# Design review: a minibinder against a Phd/YefM family antitoxin

The starting design is a 64-residue minibinder that rests two helices and part of a small sheet against a type II toxin-antitoxin system Phd/YefM family antitoxin from Chloroflexota. All structures and binding effects here are computed, not measured.

Target sequence: MTLTISRTDLARRTRDAIEHAQRGETVFIESYGAEQAAIVDARDYRLLRAVAVFQSRPLAPATDPTATPQGLSEQEVQRRVDAGGGDPQEAWDLVIAAYLDGDIRLGRAAVLLGLTRFDLLARFNRLGLPAQLGTLSLQEAAAEYDTLHGKWHEYQISLI

Starting design: DLEERFLAFVESALDEAAANPDEPRVFEFDPDDDDDDEAIVIIVFLRSGPSSPSSLRAALAALQ

The binder's first helix sets L2, F6, L7 and V10 against target L10, A11, T14, I18 and I39, while binder E3, E11 and D15 form salt bridges with target R15 or R7. Binder V26 and F45, on the strands, meet target Y45 and A37, and the second helix covers target L48. This design is the first lead. Below, residues belong to the binder unless marked as the target's.

## F to Y at position 6, V to P at 10, L to S at 14, F to Y at 45

This candidate is predicted to bind far more weakly than the start. It cannot be placed reliably, so its contacts are unknown. The old side chains all touched the target, and added polarity or a mid-helix proline could disrupt that packing.

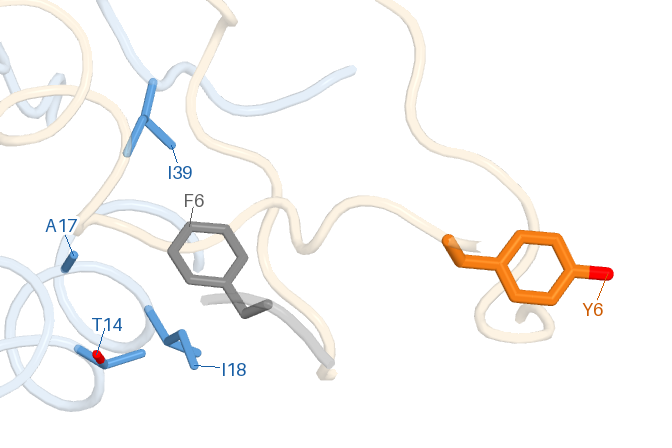
F to Y at position 6, overlaid on the earlier pose near target T14, I18 and I39, with the old side chain gray, the new orange and the target blue. Here and below, any dashes link polar atoms that lie close in one sampled model; some don't hold up in repeat predictions, and the text doesn't count them.

## A to S at position 39, V to T at 44, R to K at 47

Predicted binding is essentially unchanged. T44 and K47 only graze the target, like their predecessors. S39 gains a backbone hydrogen bond with target A42, without evident benefit.

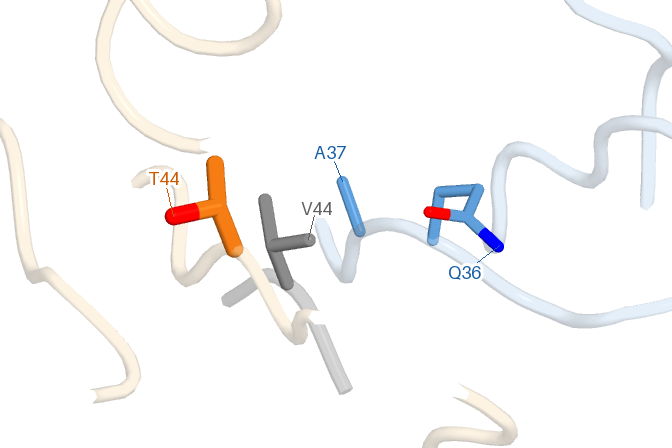
V to T at position 44, beside target Q36 and A37.

## E to P at position 3, E to M at 28, G to S at 49

The candidate is expected to bind about as tightly as the start. P3 loses the salt bridge to target R15 but still lies against target T14 and R15, suggesting the bridge is dispensable here. M28 stays peripheral, and the hydrogen bond from loop position 49 moves from target Q36 to E35.

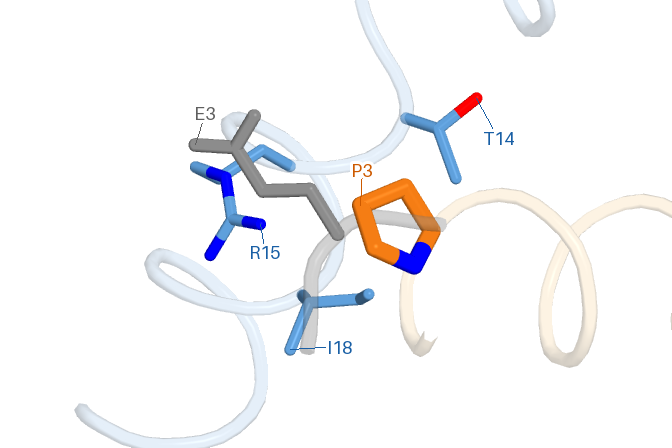
E to P at position 3, near target T14, R15 and I18.

## E to R at position 3, E to Y at 11, I to L at 43

Together these replacements weaken predicted binding. R3 and Y11 trade salt bridges with target R15 and R7 for hydrogen bonds to the target backbone, while L43 stays marginal. Removing two acids and adding a positive charge near arginines is the likely cost.

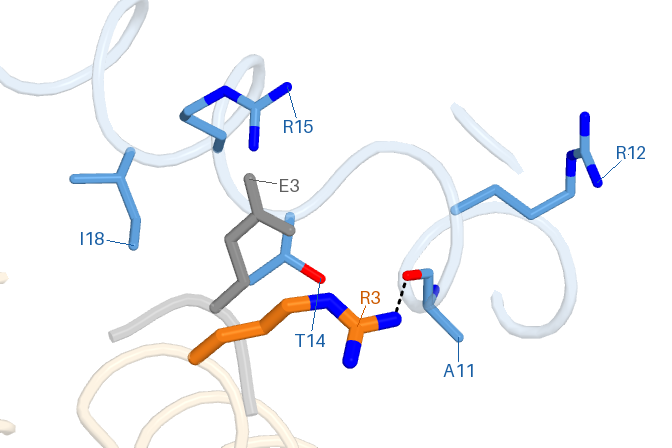
E to R at position 3, facing target A11, T14 and R15.

## L to P at position 7, D to P at 36, P to I at 50

This candidate is predicted to bind more tightly and becomes the current lead. P7 touches target A11 but releases target L10, which F6 now reaches, and P31 meets target I18. In the loops, P36 makes no lasting contact and I50 very little. Repacking around the first helix may explain the gain, though no replacement is isolated.

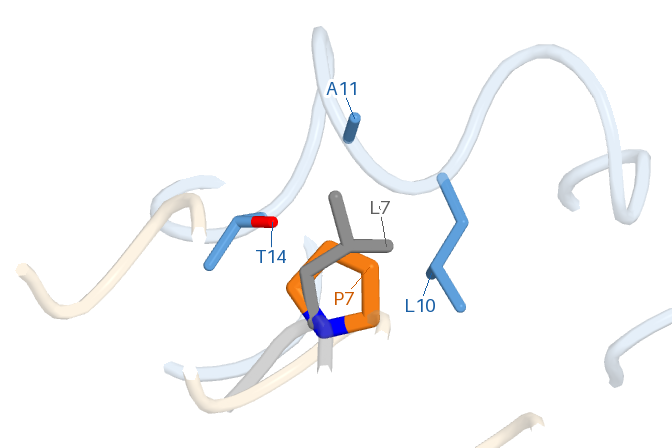
L to P at position 7, beside target L10, A11 and T14.

## G to P at position 49, P to L at 53

Modelled binding stays level with the current lead. L53 gives the second helix a new contact with target L127, and P49 brushes target E35, but neither is kept.

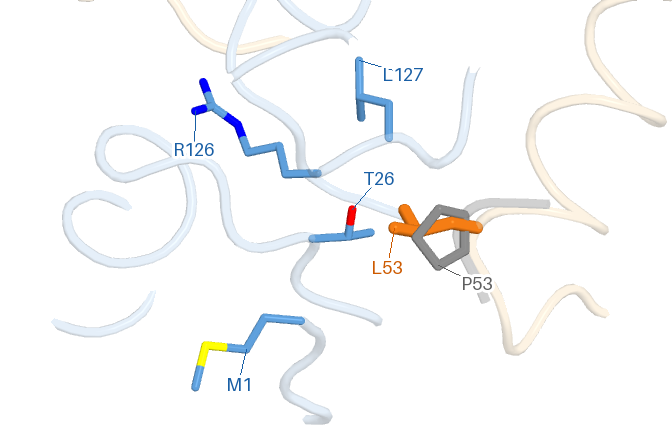
P to L at position 53, near target T26 and L127.

## I to F at position 40, Q to L at 64

With this pair, the binder is predicted to bind more weakly. On the second strand, I40 lay against target I39, whereas the bulkier F40 meets target I18, A21 and Q22. E38 loses its hydrogen bond to target Q22. L64 keeps its predecessor's partners, so the ring is the likelier cause.

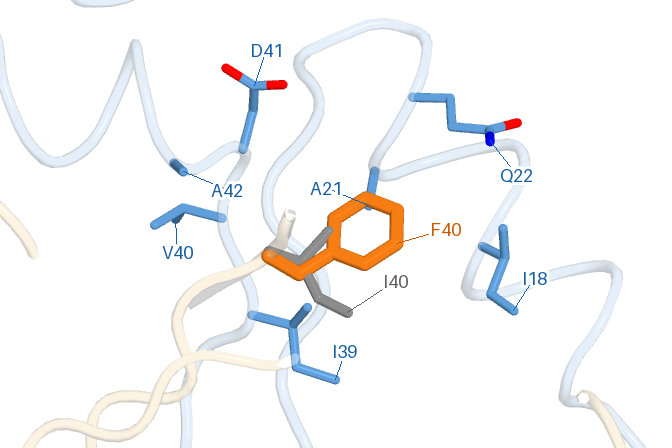
I to F at position 40, among target I18, A21, Q22 and I39.

## L to M at position 56, R to L at 57, L to G at 60

Little changes in predicted binding, although the binder shifts. G60 gives up packing against target Y45 and L48. M56 may compensate by settling against target V40 and L48, while L57 retains contact with the latter.

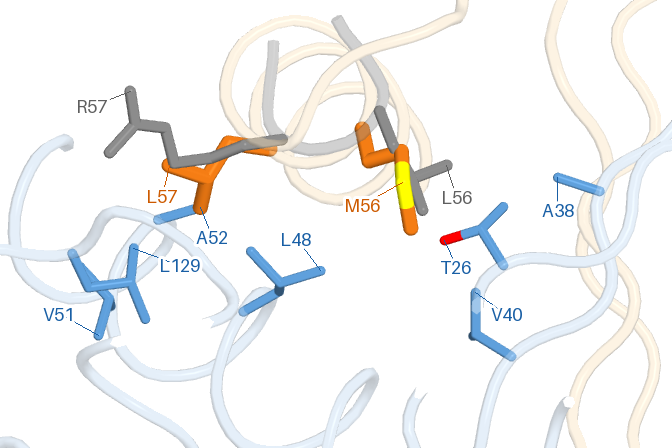
R to L at position 57 and L to M at 56, near target V40 and L48.

## E to D at position 3, P to L at 7, P to L at 53

Computed binding roughly matches the current lead. D3 preserves the salt bridge, L7 takes target L10 back from F6, and L53 reaches target T26 and L127. Proline therefore seems optional at position 7, at least in this combination.

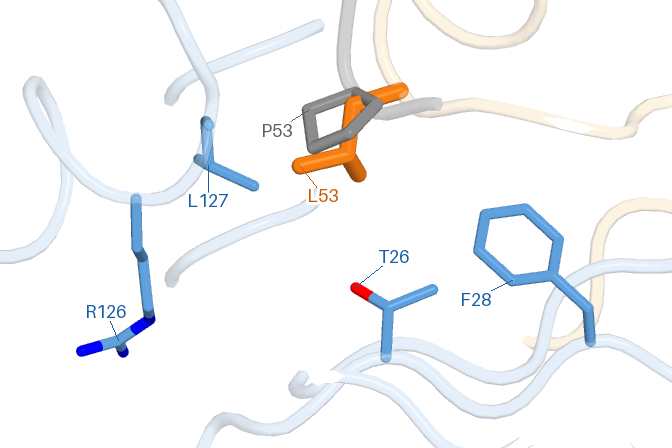
P to L at position 53, beside target T26, F28 and L127.

## N to R at position 20, I to V at 43

No appreciable change in binding is predicted. R20 sits in a loop without a stable target partner. V43 keeps the current lead's backbone hydrogen bond with target A38, which either strand-favoring residue can supply.

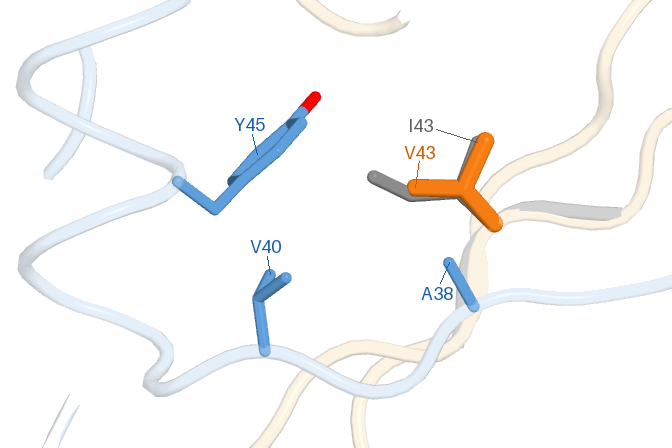
I to V at position 43, near target A38, V40 and Y45.

## L to F at position 2, E to Q at 3, I to T at 42, L to M at 56

This combination is predicted to bind far more weakly. The binder shifts, Q3 loses the salt bridge, and loop contacts with target I18, Q22 and R43 disappear. These losses apparently outweigh F2 reaching target T14 and T42 pairing with the backbone of target V40. M56 makes little contact.

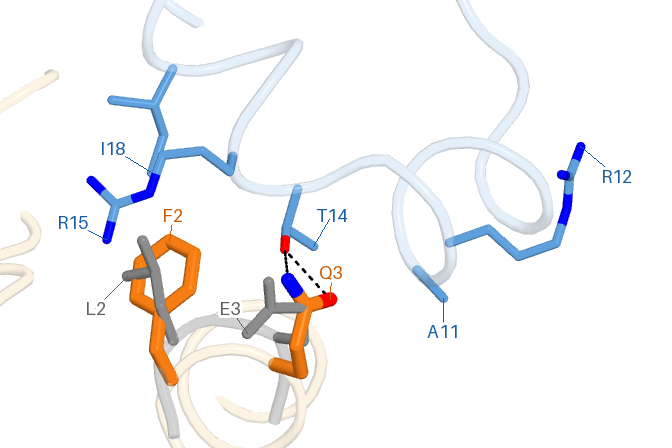
L to F at position 2 and E to Q at 3, facing target T14, R15 and I18.

## E to A at position 3, E to D at 11, F to I at 29, L to Q at 56

Predicted binding falls steeply. D11 holds its salt bridge with target R7, but A3 cannot form one, I29 and Q56 lose faint contacts, and the binder moves. F29 and L56 may support the binder's own fold, since the contact changes alone hardly explain so large a drop.

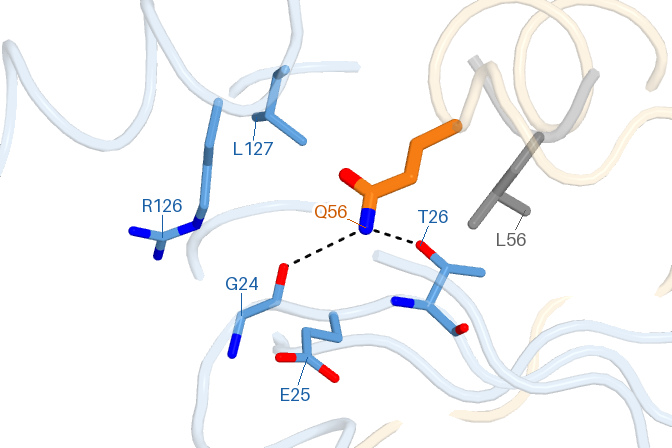
L to Q at position 56, with the old binder overlaid on the new pose, near target T26 and L127.

## P to K at position 7, I to F at 40, I to W at 50, A to Q at 61

The candidate is expected to bind more weakly. F40 leaves target I39 for target A42, and F6 loses target L10. K7 still touches target A11, W50 stays peripheral and Q61 gains target A52. Lost hydrophobic packing is a plausible cause.

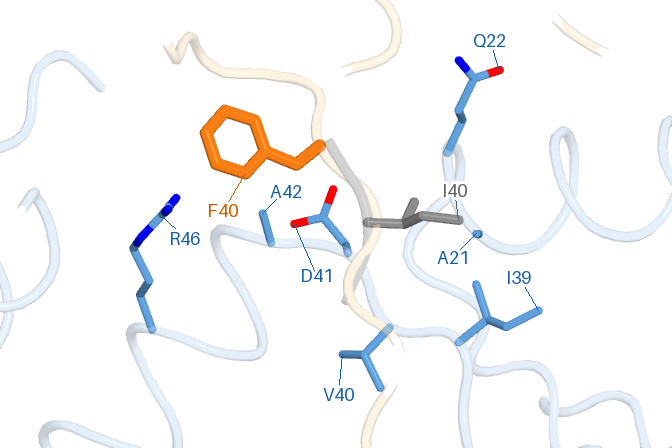
I to F at position 40, near target I39 and A42.

## A to S at position 39, I to V at 43, P to L at 53, R to Q at 57

Tighter binding is predicted, and all four replacements enter the current lead. V43 adds packing against target Y45, L53 meets target T26 and L127, and Q57 hydrogen-bonds to the backbone of target L127 instead of G128. S39 keeps its backbone bond, while V41 and V44 gain packing along the target strand. Only Q57 is absent from earlier neutral candidates, but the gain may depend on the combination.

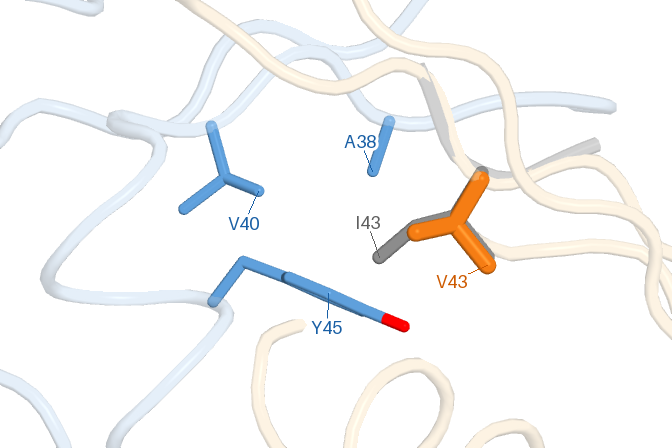
I to V at position 43, beside target A38, V40 and Y45.

## L to V at position 60, Q to L at 64

This candidate is predicted to bind more tightly and takes over as the current lead. V60 touches target R49 as well as Y45 and L48, and L63 gains target Y45, although Q57 loses its contacts. L64 offers target A52 and V53 a nonpolar partner, which probably suits them better than glutamine.

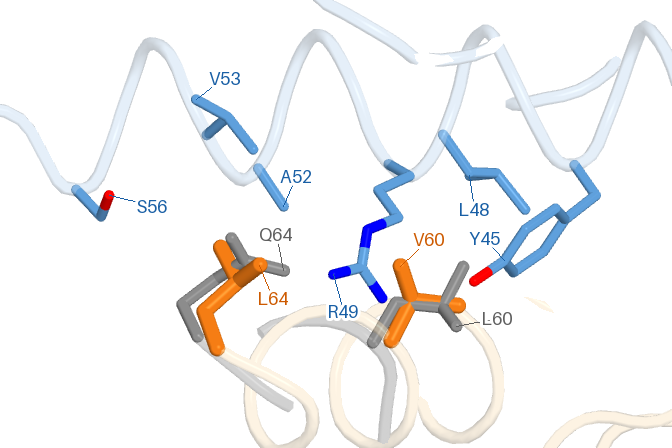
L to V at position 60 and Q to L at 64, along target Y45, L48, R49, A52 and V53.

## V to A at position 26, V to I at 44

Modelled binding holds steady, and the current lead stays. The smaller A26 still touches target Y45 and the larger I44 still touches target A37, suggesting some tolerance for size on both strands.

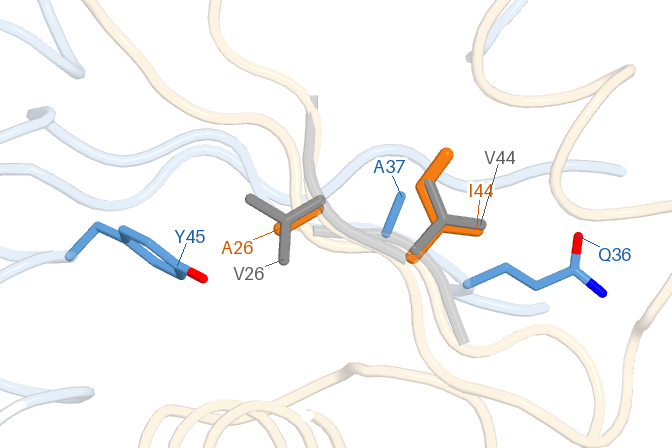
V to I at position 44 and V to A at 26, near target Q36, A37 and Y45.

## F to Q at position 6, I to F at 40, S to G at 48

Weaker binding is predicted. Q6 hydrogen-bonds to target R15 but abandons target L10, T14 and I39, probably leaving that patch poorly covered. F40 keeps target I39 this time, though its bulk may still interfere. G48 has no lasting contact.

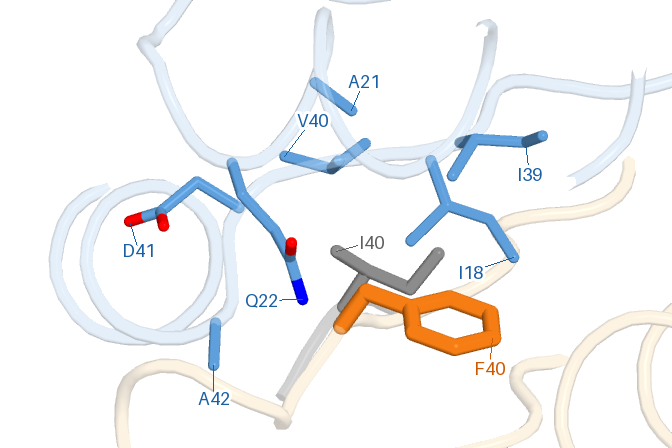
I to F at position 40, beside target I18 and I39.

## The final design and what the target favors

The best design comes from the candidate that introduces V60 and L64, and is predicted to bind far more tightly than the start, with a confidently modelled interface. It also carries P7, P36, S39, V43, I50, L53 and Q57.

Final design: DLEERFPAFVESALDEAAANPDEPRVFEFDPDDDDPDESIVIVVFLRSGISSLSSLQAAVAALL

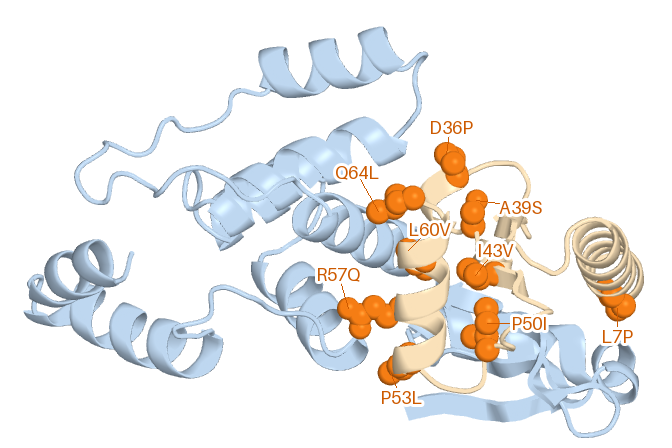
The final complex, with the target pale blue, the binder pale orange and side chains that differ from the start as orange spheres.

The predictions favor three connected surfaces. On the first helix, nonpolar L2, F6 and V10 cover the patch around target L10 and I18, flanked by acids at positions 3 and 11 facing target R15 and R7. In the middle, positions 39, 41, 43 and 45 pair backbones with target A42, V40, A38 and Q36, with valine or isoleucine suiting positions 40 to 44. Toward the end, aliphatic L53, L56, V60, L63 and L64 cover target T26, V40 and the target helix from Y45 to V53.

The predictions disfavor phenylalanine at position 40, more polar residues at position 6, and removing the acids at 3 and 11 together. Each warning comes from candidates with several replacements, so individual effects remain inferences.